The target was a STAS domain-containing protein from Betaproteobacteria. Its binding site was a mostly helical surface of hydrophobic and polar side chains, which a minibinder of 85 residues met with its first and third helices.

Target sequence: MTDTVAEITKIDGKWLVSGSLLIGDVESLLAQRIMVNGSPSLEVDMSGVTEVDSIAISLLFEWLREAGMNQTRLVYSNLPASLTSLASLYGVLDFIPQAAGHAAAH

Starting binder sequence: SKEIEESIERLKRFIVRSVSALARDFFPEEEVEEVFEKGLEEELDELMKEFLEEVKKGKISEAEFVDILMKVAISKLNELKRERQ

Backbone model:
Amino acid sequence: MTDTVAEITKIDGKWLVSGSLLIGDVESLLAQRIMVNGSPSLEVDMSGVTEVDSIAISLLFEWLREAGMNQTRLVYSNLPASLTSLASLYGVLDFIPQAAGHAAAH
Amino acid sequence: SKEIEESIERLKRFIVRSVSALARDFFPEEEVEEVFEKGLEEELDELMKEFLEEVKKGKISEAEFVDILMKVAISKLNELKRERQ
Repeated sequence: MTDTVAEITKIDGKWLVSGSLLIGDVESLLAQRIMVNGSPSLEVDMSGVTEVDSIAISLLFEWLREAGMNQTRLVYSNLPASLTSLASLYGVLDFIPQAAGHAAAH
Repeated sequence: SKEIEESIERLKRFIVRSVSALARDFFPEEEVEEVFEKGLEEELDELMKEFLEEVKKGKISEAEFVDILMKVAISKLNELKRERQ
């Protein structure tokens, strides 16, 4: 069955997110509740994300909240252009911490 | 139908919690909890009262309604931000 609504591959200090982040996908991820445990820092690489809608922005904020509660420094990298555009439209792009190497593109 | 309602209710609570966390960048935690978060929750609950049945009937998609909830929540955050500048 297609329980790949968003796959997260965990590699020491980094999560690789792939698949779609639509309403059903985000809800499934939130139900697991085990996504933000462990290391003192976490990079969430979004390069494998293929589709998003507005709820994906709230997912990013929720993981930031949970990381903060667990004293984990979280940054995102390789945000899909569609997600960046939505966050910019909503005026909240500045709230999304991005990895320095990703943001160095000018 | 009950699955749709439960799903949207969970997402609403998620939106309230997530956006309220951003408000903590501008305000003391007590003010965020007692004023902003409660006010946001009330506003989204009113939207639930008004439109959830249309969502359950499929006249408004779940994604469209969640987008509306997000826009209202972000608008409230941005209003608060402007009031404090």

All structures and effects described here came from computational prediction, and real binding may differ.

The first mutant, R10N, replaced an arginine in the binder's first helix that formed a salt bridge with target Glu27. It was predicted to preserve affinity. Asn10 made no steady contact, which suggested that the bridge contributed little.

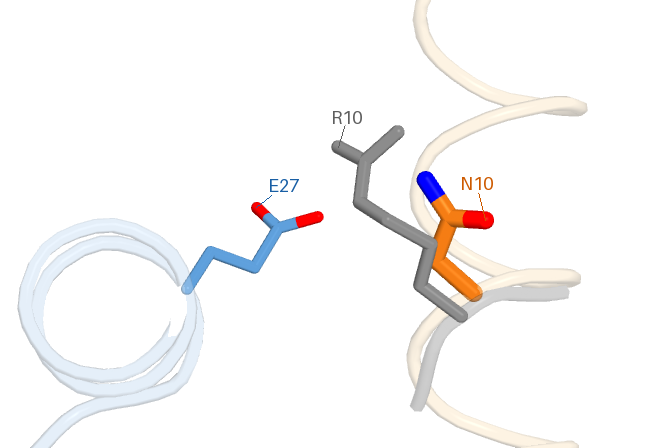
R10N beside target Glu27, with the old side chain gray, the new one orange and target residues blue. Each close-up shows one of several predicted models, with close polar atoms joined by dashes; the text goes by what most predictions agree on, which may be fewer bonds.

D67L replaced an aspartate in the binder's third helix that hydrogen-bonded to target Ser54 and Tyr90. Predicted affinity went down, and the binder could not be placed reliably. Leucine cannot accept hydrogen bonds and probably suited these hydroxyl groups poorly.

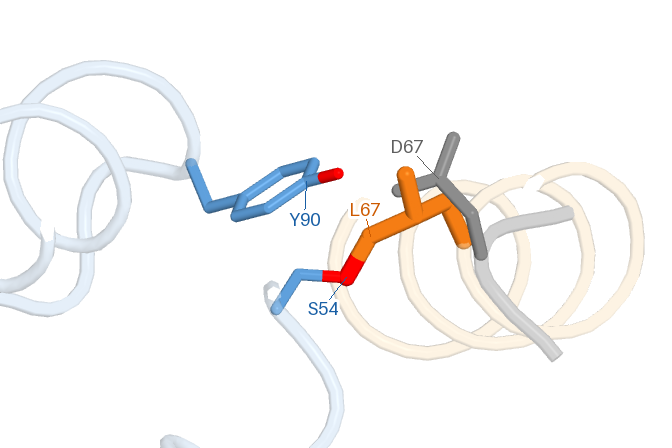
D67L with target Ser54 and Tyr90.

R10N+K71S combined the Arg10 change with the shortening of binder Lys71, which lay against target Tyr90. The modelled complex was about as stable as before. Asn10 only grazed Glu27, and Ser71 only grazed Tyr90, so both long side chains seemed dispensable.

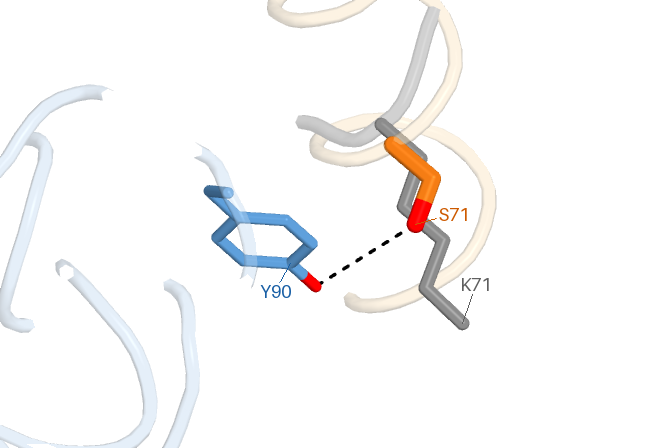
K71S with target Tyr90.

E62N+D67E altered binder Glu62, at the fringe of target Ile23, and lengthened the hydrogen-bonding Asp67. The pair was predicted to be neutral. Asn62 stayed peripheral, and Glu67 scarcely reached Ser54 and Tyr90. Retaining a carboxylate may have mattered more than retaining those particular bonds.

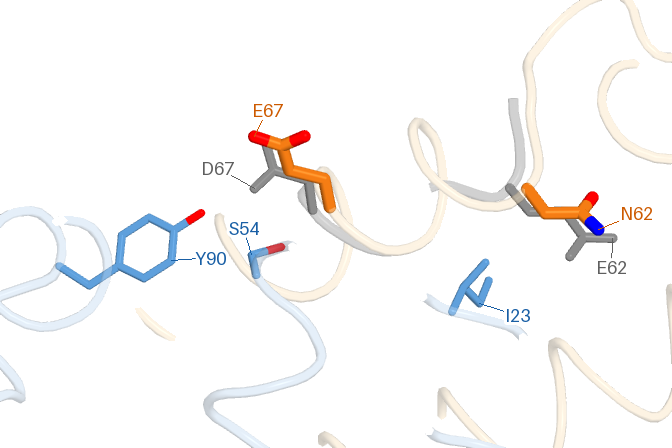
E62N+D67E with target Ile23, Ser54 and Tyr90.

M70L exchanged a third-helix methionine that rested on target Ser54, Ile57 and Ser58. Predicted affinity stayed about the same. The shorter, branched leucine kept only Ser54, a loss this design apparently tolerated.

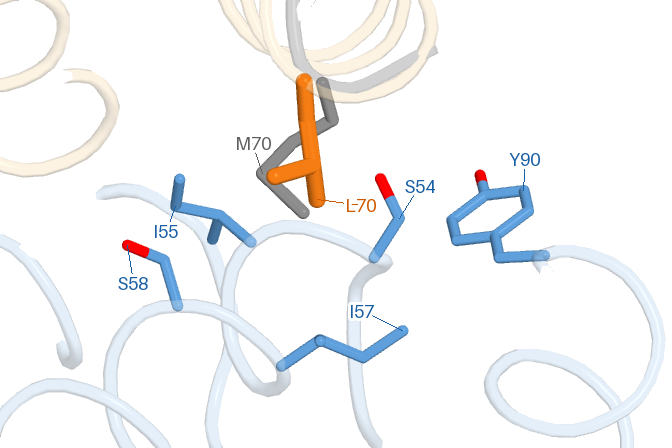
M70L with target Ser54, Ile55, Ile57, Ser58 and Tyr90.

L22V trimmed a first-helix leucine that packed against target Phe61 and Phe95. The complex was predicted to be much more stable, and this mutant became the best design so far. Val22 kept both aromatic partners, while binder Val19 gained Phe61. Binder Leu11 moved from Ile23 to Val26, and Ser7 lost its hydrogen bond to Glu27. The smaller side chain probably let the helix settle more comfortably against the rings.

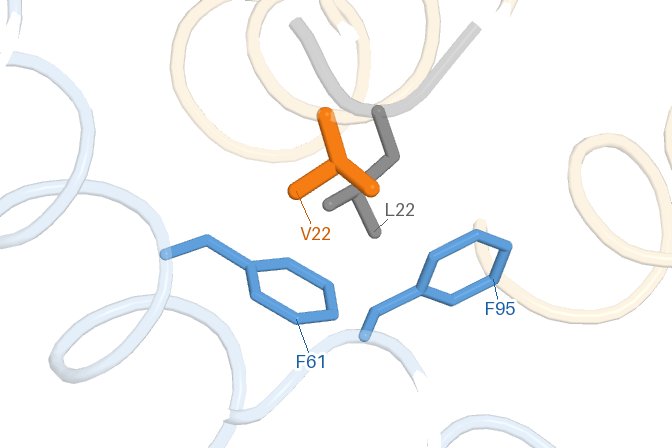
L22V with target Phe61 and Phe95.

On the L22V background, F14Y+E62T changed the peripheral binder Glu62 and added a hydroxyl to Phe14, which sat among target Val26, Leu30, Ile55, Ser58, Leu59 and Glu62. The mutant was predicted to lower affinity. Tyr14 retained only Leu30, while Thr62 remained marginal. The hydroxyl may have fitted this largely nonpolar pocket badly, although the changes were not separated.

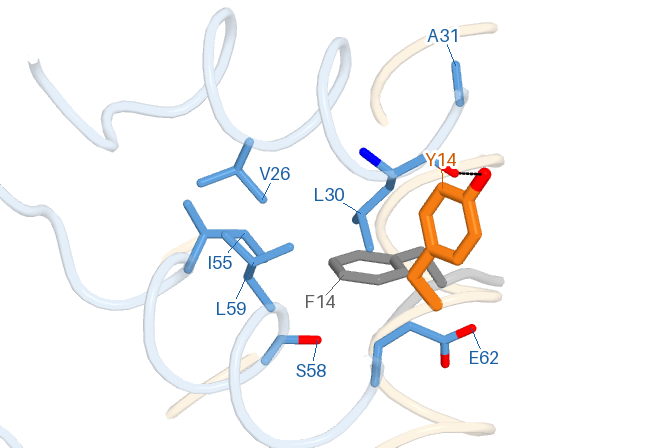
F14Y with target Val26, Leu30, Ile55, Ser58, Leu59 and Glu62.

R17K replaced a first-helix arginine that formed a salt bridge with target Glu62 and lay against the like-charged Arg65. Predicted affinity fell. Lys17 kept the same interactions, so the contacts did not explain the loss. Arginine's flat guanidinium group may stack better on another arginine.

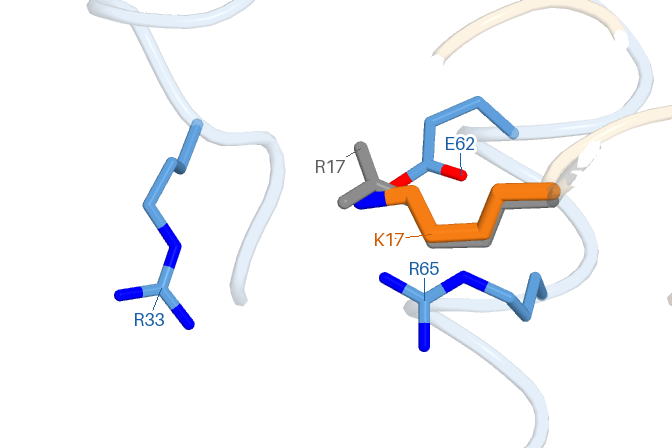
R17K with target Arg33, Glu62 and Arg65.

L11V shortened the binder leucine that now touched target Val26. The modelled complex was greatly destabilized. Val11 met Ile23 instead, and farther away binder Ser18 lost Phe61 and Lys81 lost Phe95. Leucine's reach was probably needed to keep the binder seated.

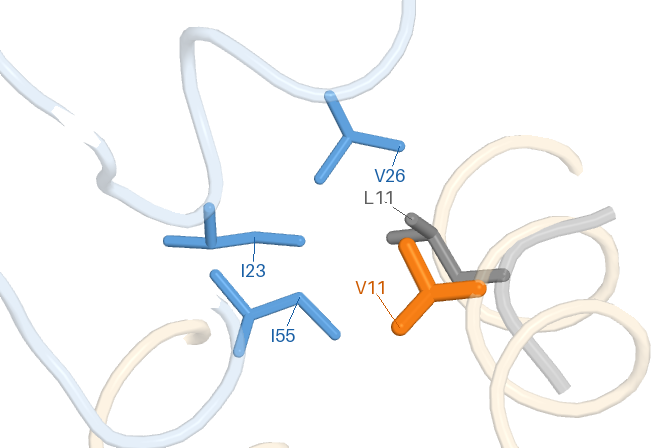
L11V with target Ile23, Val26 and Ile55.

E62N+A63Y changed neighboring third-helix residues that both skimmed target Ile23. The pair was predicted to lower affinity sharply. Tyr63 packed on Ile23, while binder Leu11 shifted from Val26 to Glu27 and Ile55. Since E62N had been tolerated in an earlier pairing, the bulky ring was the likelier cause, despite its added contact.

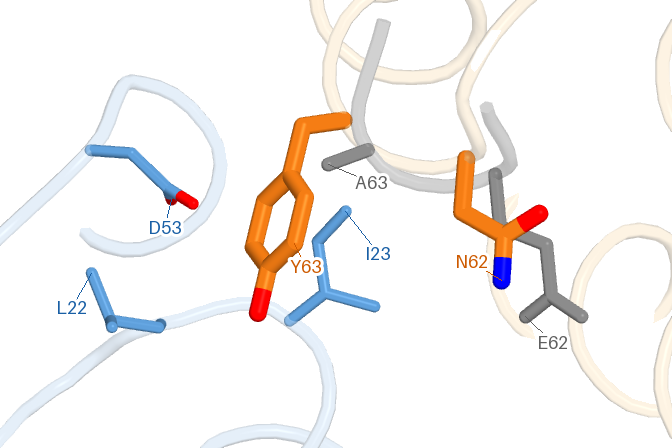
E62N+A63Y with target Leu22, Ile23 and Asp53.

N78W replaced a third-helix asparagine that hydrogen-bonded to the backbone of target Tyr90. Predicted affinity dropped steeply. Trp78 lay against Gly91 without that bond, and binder Ser18 lost its packing on Ser58. A small amide seemed to suit this stretch of backbone better than a large ring.

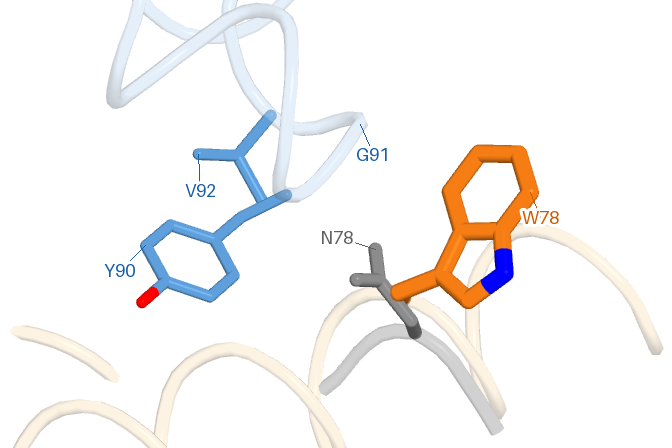
N78W with target Tyr90, Gly91 and Val92.

R10H+R17Q removed the binder arginines paired with target Glu27 and Glu62. The complex was predicted to be less stable. His10 still packed against and hydrogen-bonded to Glu27, but Gln17 lost its salt bridge and hardly reached Arg65. Given the earlier tolerance at position 10, position 17 was probably responsible.

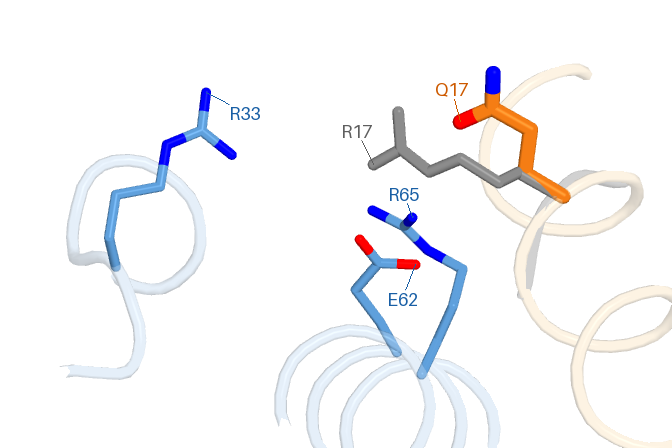
R17Q with target Arg33, Glu62 and Arg65.

V22L+D67H restored the binder's leucine beside target Phe61 and Phe95 and replaced Asp67, then bonded to Ser54. It was predicted to weaken binding severely, and no dependable binding arrangement emerged. Undoing the valine gain and removing the carboxylate could both have contributed.

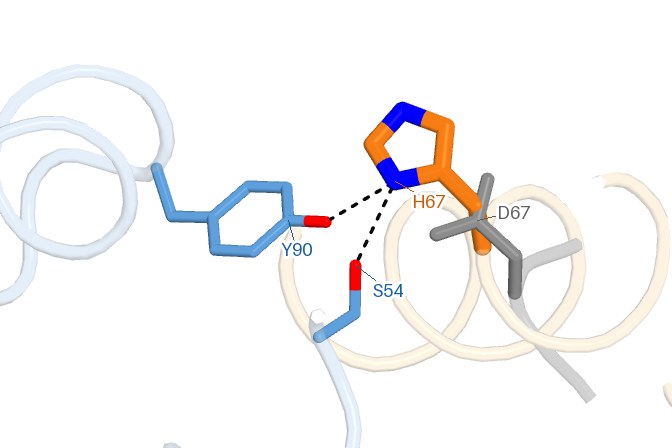
D67H with target Ser54 and Tyr90.

F14L+E62K put an aliphatic residue in the pocket around target Leu30 and Ile55, previously filled by Phe14, and reversed the charge of binder Glu62 near Ile23. Predicted affinity went up, and both changes joined L22V in the best design so far. Leu14 packed on target Leu30, Ile55, Ser58 and Glu62, while Lys62 formed a salt bridge with Glu27. Binder Ser7 also regained its bond to Glu27. Better pocket fit, charge complementarity or both could have accounted for the gain.

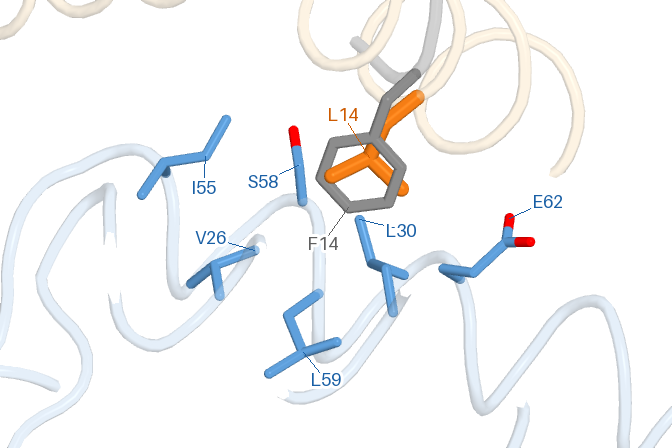
F14L with target Val26, Leu30, Ile55, Ser58, Leu59 and Glu62.

On this new background, S7T+M70L changed binder Ser7, bonded to target Glu27, and Met70, which now spanned Ser54, Ile55, Ile57 and Ser58. The modelled complex became far less stable. Thr7 only brushed Glu27, and Leu70 held just Ser54. Binder Lys62 lost its salt bridge and Ser18 its bond to the Ser58 backbone, suggesting that the interface had loosened broadly.

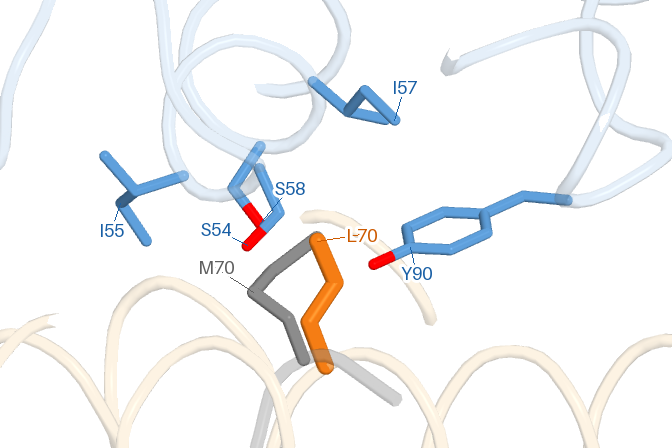
M70L with target Ser54, Ile55, Ile57, Ser58 and Tyr90.

K62R exchanged the binder lysine paired with target Glu27 for another cation. It was predicted to leave affinity essentially unchanged and was not carried forward. Arg62 kept the bridge and added packing on Ile23, while binder Phe27 lost Phe95. Either positive side chain appeared adequate.

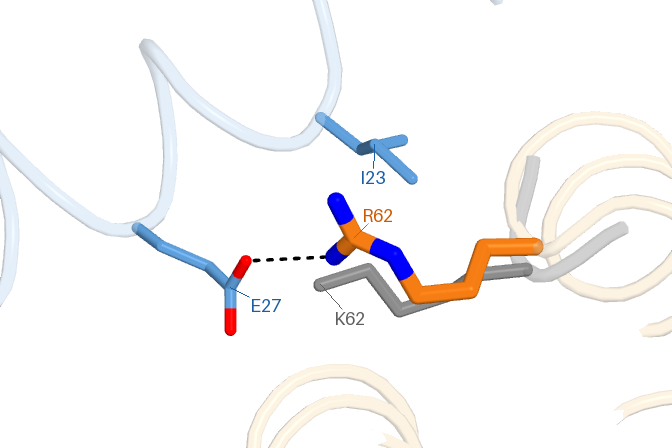
K62R with target Ile23 and Glu27.

M70L was then made alone in the best design so far, removing the methionine that stretched from target Ser54 to Ser58. Predicted affinity went down. Leu70 again reached only Ser54, and binder Leu11 lost Ile55, Ser18 its backbone bond, and Phe27 its contact with Phe95. A change that was neutral at the start had become costly, perhaps because the refined interface relied more on methionine's flexible reach. The larger loss with S7T suggested that threonine had added a penalty of its own.

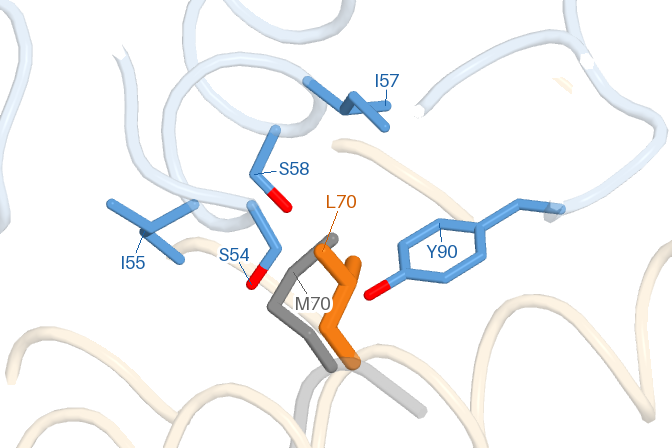
M70L with target Ser54, Ile55, Ile57, Ser58 and Tyr90.

E64Q+V66A changed binder Glu64, which had no steady target contact, and Val66, which packed on target Ile23 and Ile55. The complex was predicted to be strongly destabilized. Gln64 remained uninvolved, and Ala66 scarcely met Ile23 and Ser54. Lost hydrophobic packing was the likelier cause, though V66A was not tested alone.

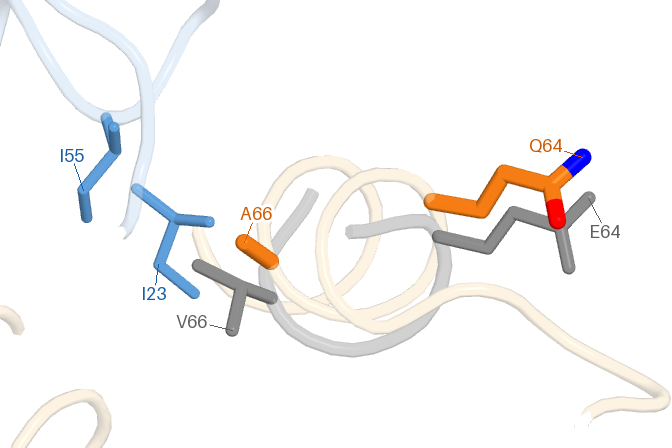
E64Q+V66A with target Ile23 and Ile55.

The best design overall was F14L+L22V+E62K, which had a confidently modelled interface and was predicted to bind far better than the starting design.

Final binder sequence: SKEIEESIERLKRLIVRSVSAVARDFFPEEEVEEVFEKGLEEELDELMKEFLEEVKKGKISKAEFVDILMKVAISKLNELKRERQ

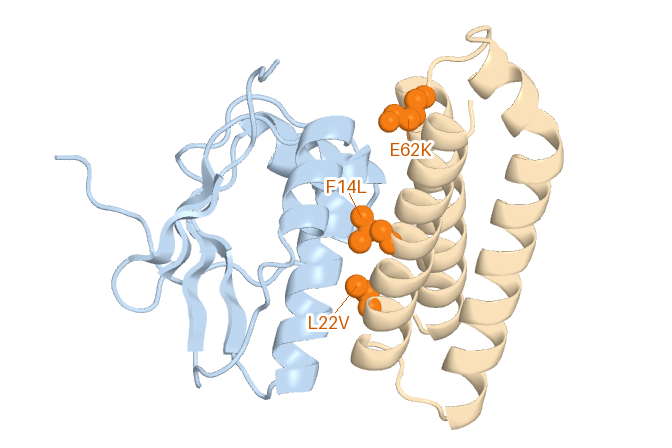
The final complex, with the target pale blue, the binder pale orange and the side chains that differ from the start as orange spheres.

For this target, the predictions favored hydrophobic side chains of well-matched size. Binder Leu11, Leu14, Val66 and Met70 covered the surface around target Ile23, Leu30, Ile55 and Ile57. Valine at binder position 22 suited target Phe61 and Phe95 better than leucine, the clearest gain from a single change.

Around this core, the predictions favored binder Arg17 beside target Glu62 and Arg65, an acidic residue at position 67 near Ser54, and Asn78 against the Tyr90 backbone. Lysine or arginine at binder position 62 complemented target Glu27, although that benefit was never separated from F14L. Binder positions 10 and 71 were permissive in the starting design.

The predictions disfavored shortening binder residues 11, 66 and, in the refined interface, 70. They also disfavored mutants with tyrosine at 14 or 63, threonine at 7, tryptophan at 78, lysine or glutamine at 17, or leucine or histidine at 67, though several of these were seen only alongside another change.